# A minibinder along the strand edge of a PLAT domain

The target was a PLAT domain-containing protein from Acetivibrio straminisolvens, possibly just one domain of it.

Target sequence: MDNFINRDEGLGICRLQVVIKTSNDLWSGTDDNVYMEIKFDDGEHKVYLNTDWHNDFERGDVDTFNINLPRRVQKSSIKSFEFYKKGSDDWKIEWIKISDIETGEVLCYEQGINRKLNLSGERVVISSGYWNDPV

Starting 83-residue minibinder: MIKKFTVDVGKYIVEVSKNEKINKVRIRVKDKKDGPGGVAMVPIIKGPLEEMKKLVEELDEEKAKELALEAVEEYEEIIKKNQ

In silico complex, binder last:
Amino acid sequence: MDNFINRDEGLGICRLQVVIKTSNDLWSGTDDNVYMEIKFDDGEHKVYLNTDWHNDFERGDVDTFNINLPRRVQKSSIKSFEFYKKGSDDWKIEWIKISDIETGEVLCYEQGINRKLNLSGERVVISSGYWNDPV
Amino acid sequence: MIKKFTVDVGKYIVEVSKNEKINKVRIRVKDKKDGPGGVAMVPIIKGPLEEMKKLVEELDEEKAKELALEAVEEYEEIIKKNQ
């Protein structure tokens, strides 16, 4: 029996679904521009999270974004998902879910984040560890 | 059984927990300035089942401190790069 020594983790990922819950708490929504940055082994990809026909990130909203990556990548090459906004408006994130659109695989689903972002430069970070080594 | 370790690392509180039934480890880095509820970073820990079992078996207070320090270092590097 021949085994496949050069094993990929599949075809890799080229499209993500990002779902973000804004807290129901008073004053949690924002009109400021919200961004996601995806860090890879060898670069990064910045995404403006906006839906043309809808006001995103209102209090209590669940917003869904379909994100094309600049190229197909293996899961192990994704190092972090980082969320931030511009401006001084408050924005309180309740949870974040990120999935591979093609396979439906949930890459992360982090509940109870509850961080309030109210200054430029602060970020909520999900460090993506597809881990092959012993700890 | 779920076991939790809370590690104080300078201006951060890091919660490290394990669930032995499902062989999972969770790390949450909290910035003290954000109060008790705000999570600044989540390092996602995944791996082959046998490696996760080993990690869960080895996870004690000393290992939790080690993981917490690594997580804080990672977060601070990210924040520093974005200054």
């Amino acid at each position: 029996m021949d085994n496949f020594i050069n094993r990929d983790e599949g075809l890799g990922i080229c499209r993500l679904q990002v779902v973000i819950k804004t807290s129901n708490d008073l004053w949690s929504g924002t009109d400021d521009n919200v961004y996601m940055e995806i860090k890879f082994d060898d670069g990064e990809h910045k995404v403006y999270l906006n839906t043309d026909w809808h006001n995103d990130f209102e209090r209590g909203d669940v917003d869904t974004f379909n994100i094309n990556l600049p190229r197909r990548v293996q899961k192990s090459s994704i190092k972090s998902f980082e969320f931030y906004k511009k401006g001084s408006d408050d924005w309180k994130i309740e949870w974040i879910k990120i999935s591979d659109i093609e396979t439906g695989e949930v890459l992360c689903y982090e509940q109870g984040i509850n961080r309030k972002l109210n200054l430029s430069g602060e970020r909520v970070v999900i460090s993506s560890g597809y881990w092959n080594d012993p700890v | 059984m779920i076991k939790k370790f809370t590690v104080d690392v300078g201006k951060y509180i890091v919660e490290v927990s394990k669930n032995e039934k499902i062989n999972k480890v969770r790390i949450r880095v909290k910035d003290k300035k954000d109060g008790p509820g705000g999570v600044a970073m989540v390092p996602i820990i995944k791996g082959p089942l046998e490696e996760m079992k080993k990690l869960v078996e080895e996870l004690d207070e000393e290992k939790a401190k080690e993981l917490a320090l690594e997580a804080v270092e990672e977060y601070e590097e990210i924040i520093k790069k974005n200054q």

The binder's strand 4 paired with the target strand through backbone hydrogen bonds at V125 and S127. The binder's strand 3 and the loop after it reached target E110 to R115, while its helix 2 lay over target R123 and V125.

All structures and outcomes here were computed, with each swap judged at the predicted interface, and none was measured. Each round altered the incumbent, the best design so far.

## Strands 3 and 4

Round 1 tried M41F on strand 4, where methionine packed against target V125. Its predicted consequence for complex formation was a large loss. No reliable pose emerged, perhaps because a rigid ring could not fit where the flexible methionine had.

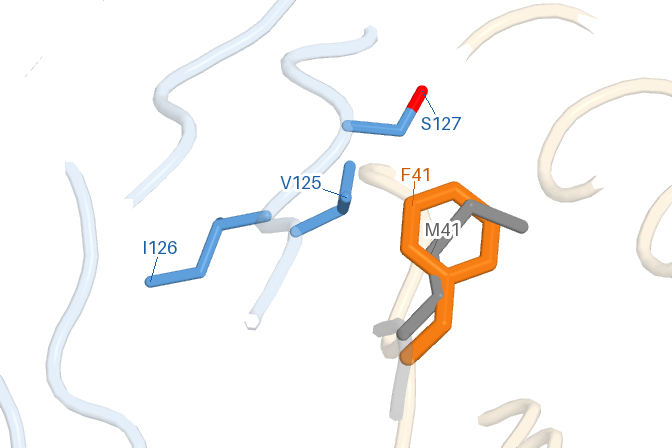
M41F beside target V125, I126 and S127, with the old side chain gray, the new one orange and target residues blue. Only one of the repeated predictions is pictured each time, with dashes for its possible hydrogen bonds; the discussion ignores those that don't recur across predictions.

Round 2, R28Y, replaced a strand 3 arginine that formed a salt bridge with target E110 and hydrogen-bonded to the Q111 backbone. The call was that predicted binding fell sharply. The binder found no settled placement, suggesting that this design depended on the charge pair.

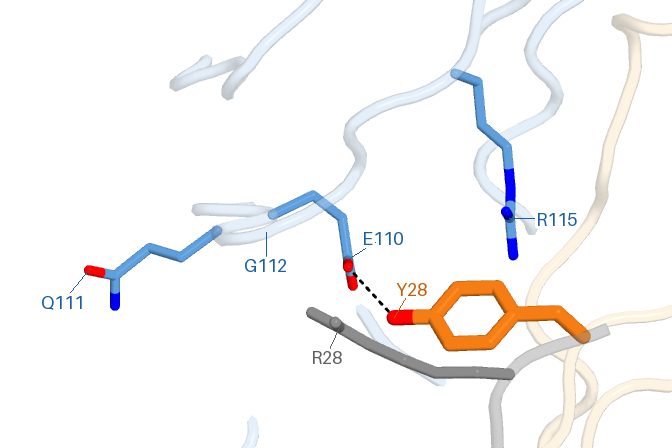
R28Y with target E110, Q111, G112 and R115.

Round 3, V42A, shortened a valine that rested on target E110 and paired with the V125 and S127 backbone. The variant's predicted hold was far weaker, and its pose was uncertain. Alanine keeps the backbone groups, so lost packing and a poorer preference for strands were likelier causes.

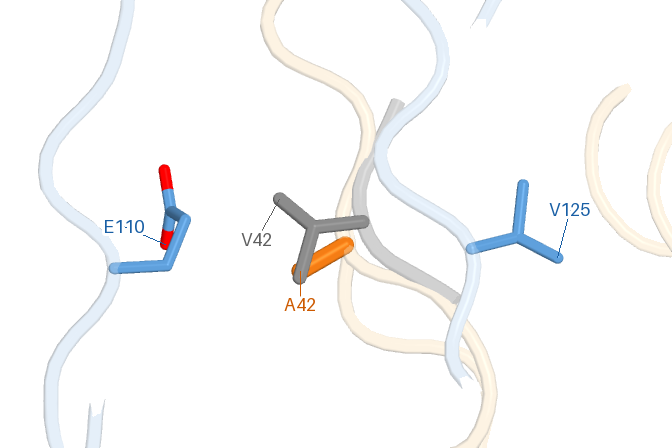
V42A with target E110 and V125.

Round 4, P43K, replaced a strand 4 proline that grazed target S127. The prediction for complex formation was a large gain, and P43K entered the incumbent. Lysine also only grazed S127, but binder I44 now packed on target S128 and binder R26 formed a salt bridge with target D133, while binder D34 stopped packing on target R115. Removing proline, which lacks a backbone NH and distorts strands, probably mattered more than adding charge.

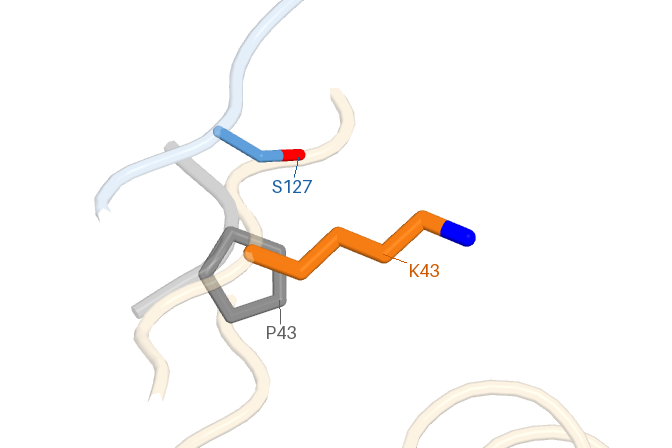
P43K next to target S127.

## Around the paired strands

Round 5, E74Q, neutralized a helix 2 glutamate that by then only brushed target S127. Predicted binding stayed about flat, and the swap was set aside. Glutamine made no lasting contact, and the bridge from binder R26 to target D133 lapsed. The charge at 74 seemed dispensable here.

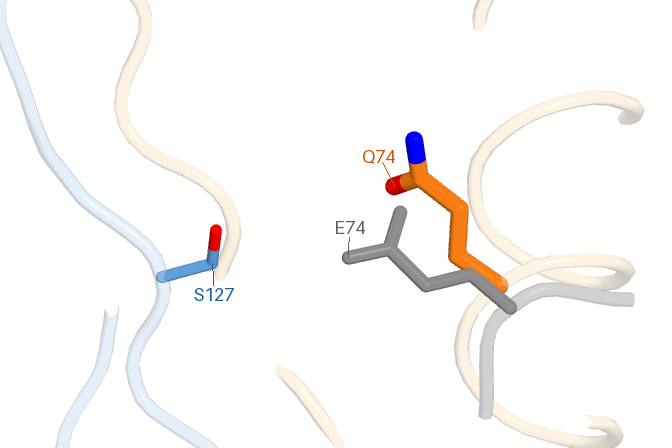
E74Q near target S127.

Round 6, V39P, changed a loop valine that packed on target I113 and shared a backbone hydrogen bond with it. The modelled hold was much weaker, with no dependable pose. Proline cannot donate a backbone hydrogen bond and restricts the chain, either of which could have broken this pairing.

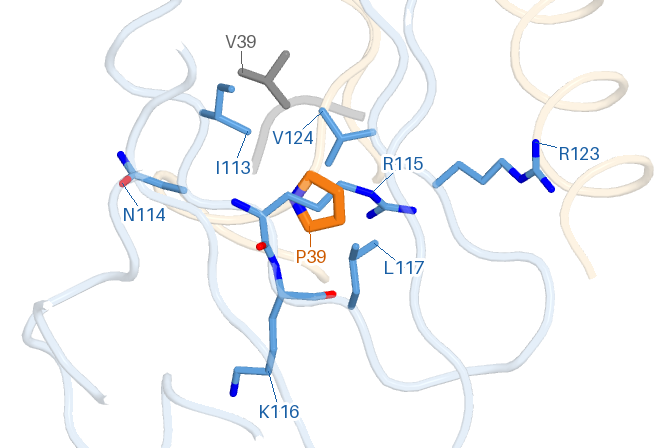
V39P by target I113, N114 and R115.

Round 7, I44A, trimmed a strand 4 isoleucine that paired with the target S127 backbone and packed on S128. The computed result was a clear loss. Alanine kept those contacts, while binder R26 traded its salt bridge with target D133 for other contacts along the target's tail. The contacts did not explain the drop well, though alanine may have supported the strand less.

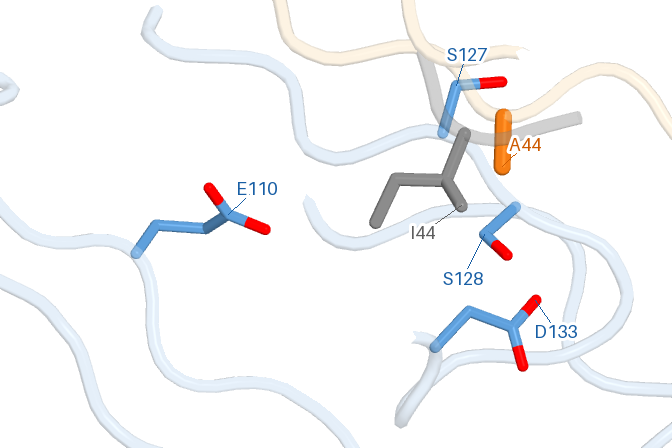
I44A with target E110, S127, S128 and D133.

Round 8, Y75F, removed the hydroxyl from a helix 2 tyrosine that packed on target V125 and hydrogen-bonded to R115 and the R123 backbone. Predicted binding was about level, so tyrosine stayed. Phenylalanine kept only the packing. Elsewhere, strand pairing extended to target G129 and salt bridges to target D133 disappeared, so gains may have offset losses.

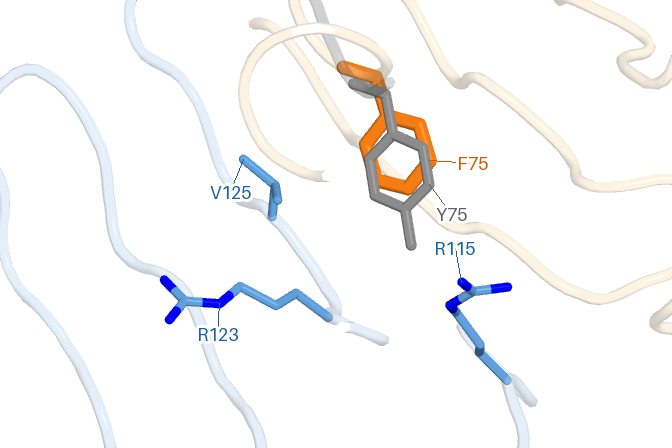
Y75F with target R115, R123 and V125.

## The approach to target R115

Round 9, G38Q, added a side chain at a loop glycine that lay lightly against target I113, N114 and R115. The predicted hold was stronger, and the swap was kept. Glutamine packed on N114 and R115 and hydrogen-bonded to the K116 backbone, apparently filling unused space. Pairing also reached target G129, although salt bridges to target D133 and from binder D31 to R115 were lost.

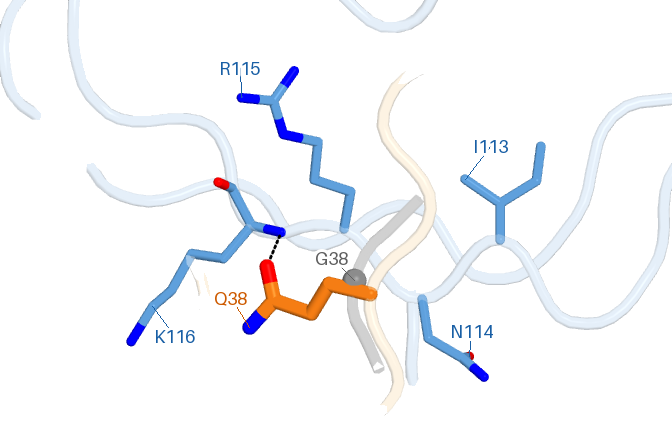
G38Q among target I113, N114, R115 and K116.

Round 10, A40S, changed a strand 4 alanine that packed on target R115 and paired with the V125 backbone. The modelled consequence was a gain, and serine joined the incumbent. It kept the pairing and hydrogen-bonded to R115, while binder Y75 lost its bond to that arginine. A small hydroxyl seemed to suit the charged neighbor better than a methyl alone.

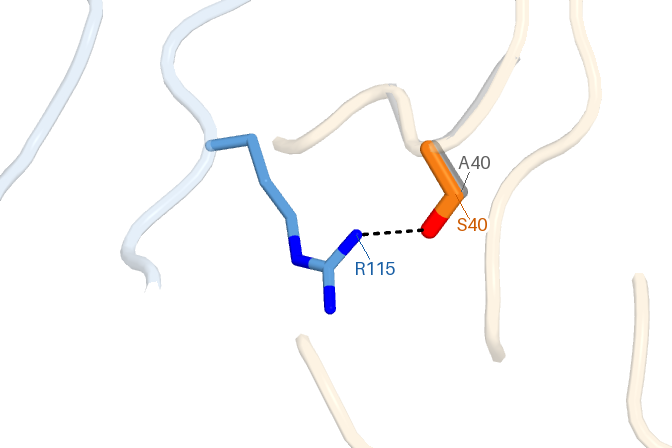
A40S beside target R115.

## The target's tail and E110

Round 11, E51L, replaced a helix 1 glutamate lying against target W131. The call on predicted binding was little change, and the incumbent stood. Leucine packed on target N132 and D133 instead, apparently an even trade.

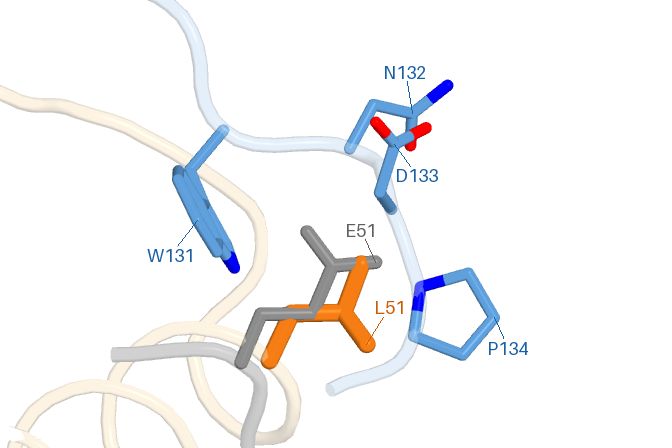
E51L with target W131, N132 and D133.

Round 12 repeated R28Y on the current incumbent, where arginine still engaged target E110 and the Q111 backbone. This time the predicted hold was essentially unchanged, and arginine stayed. Tyrosine made no persistent contact. The swaps adopted since round 2 may have made the interface less reliant on this arginine.

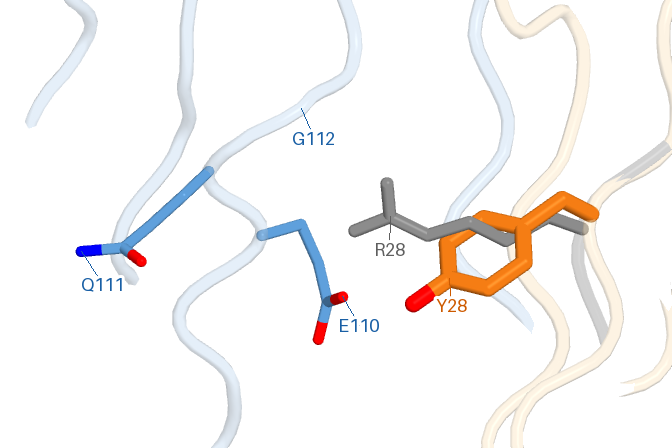
R28Y with target E110, Q111 and G112.

Round 13, E70K, reversed the charge of a helix 2 residue that had no regular target contact. Predicted complex formation gained, and the swap was carried forward. Lysine packed on target V135, while binder K43 gained packing on target S128, and binder I45 on target G129 and Y130. Lysine's long hydrocarbon stem may have helped seat the tail.

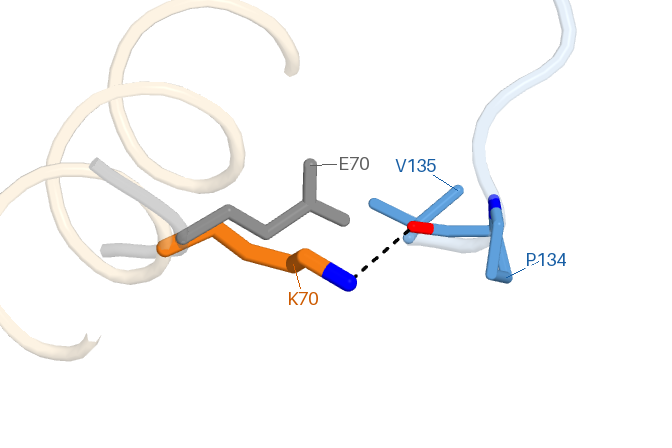
E70K near target P134 and V135.

Round 14, P48L, replaced a loop proline resting on target W131. Predicted binding dropped steeply, leaving no trustworthy pose. Proline probably both shaped the loop and offered the tryptophan a compact ring to lie against.

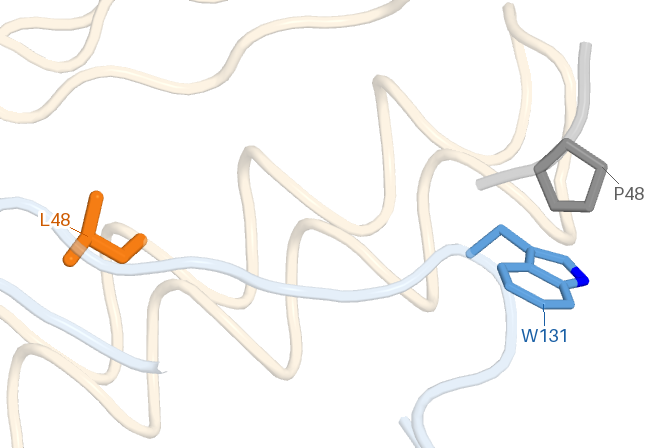
P48L beside target W131.

## The surface around target V125 and S127

Round 15, E74N, shortened and neutralized the helix 2 glutamate, which now hydrogen-bonded to target S127. The computed hold was far weaker. Asparagine scarcely reached the serine. Since glutamine had been tolerated, length may have mattered more than charge, although that earlier incumbent lacked the hydrogen bond.

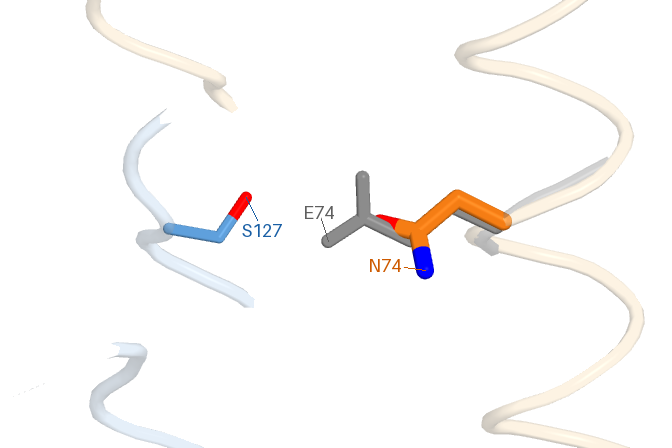
E74N near target S127.

Round 16, M41K, put a charge on strand 4 where methionine packed against target V125. The predicted consequence was a heavy loss, with no credible pose. Lysine is flexible, but burying its charge was probably costly. Together with M41F, this suggested a site needing both pliability and nonpolar character.

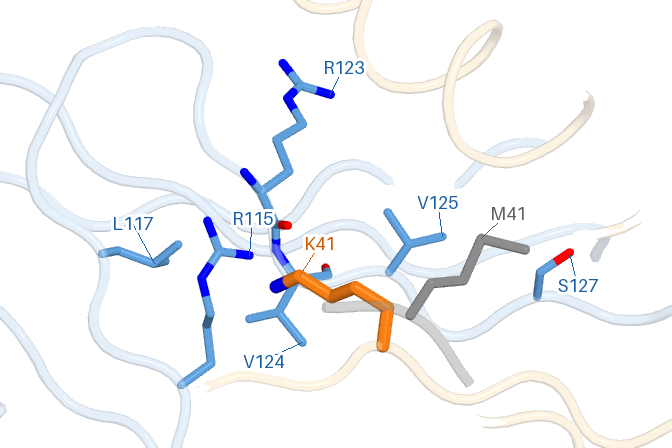
M41K with target R123, V125 and S127.

Round 17, I78T, placed a smaller, polar residue where a helix 2 isoleucine packed on target V125. Predicted binding hardly moved, and isoleucine stayed. Threonine only skimmed target E82 and V125, while binder K81 no longer sat near the like-charged target K39. That relief may have offset the looser packing.

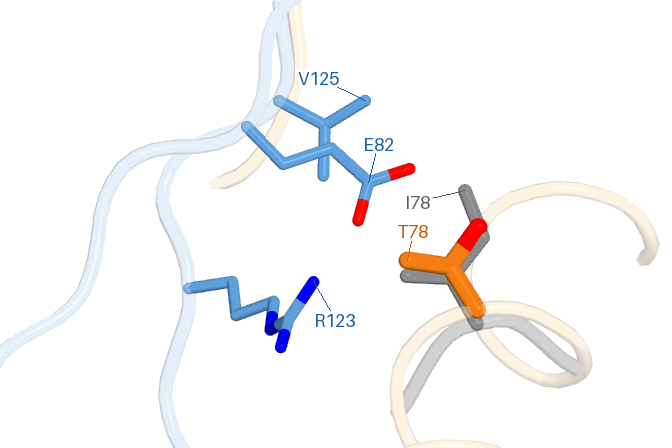
I78T with target E82, R123 and V125.

Round 18, I78K, changed the same isoleucine on target V125 to lysine. The modelled hold was much weaker, and no pose could be trusted. As threonine was tolerated, the likely problem was length or positive charge in the nonpolar patch near target R123.

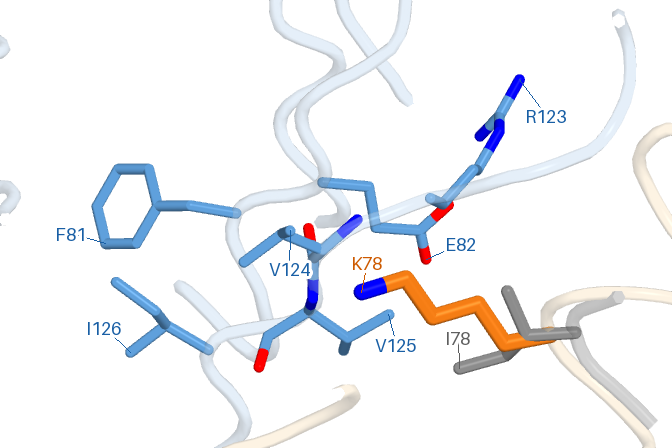
I78K with target E82, R123 and V125.

## What the target wants

The best design came from round 13 and carried G38Q, A40S, P43K and E70K. Its interface was confidently modelled, and its predicted binding was far better than at the start.

Final sequence: MIKKFTVDVGKYIVEVSKNEKINKVRIRVKDKKDGPGQVSMVKIIKGPLEEMKKLVEELDEEKAKELALKAVEEYEEIIKKNQ

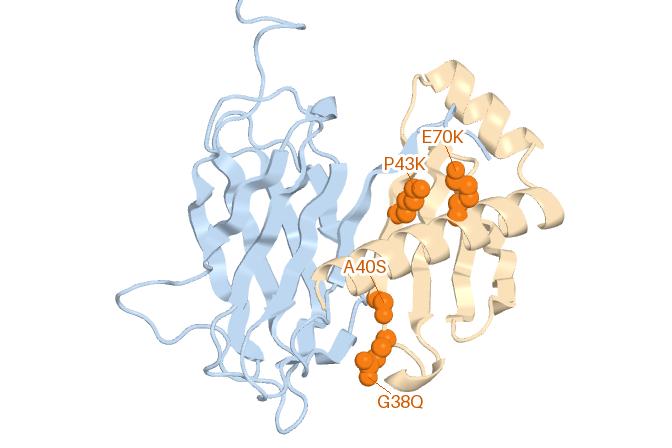
The final complex, with the target pale blue, the binder pale orange and side chains that differ from the start as orange spheres.

The predictions favored a regular binder strand paired along target V125 to W131, with no proline at binder 39 or 43. The branched V42 and I44 both fared better than alanine. Over target V125, the models preferred flexible, nonpolar M41 to phenylalanine or lysine. Binder 75 accepted either aromatic tried, and 78 accepted isoleucine or threonine but not lysine.

Around target R115, the predictions favored neutral hydrogen-bonding side chains, glutamine at binder 38 and serine at 40. They also favored binder P48 against target W131, K70 against target V135, and a side chain at 74 long enough to reach target S127. Binder R28 opposite target E110 mattered greatly in the starting design and little in a later one, so a contact's predicted worth depended on the interface around it.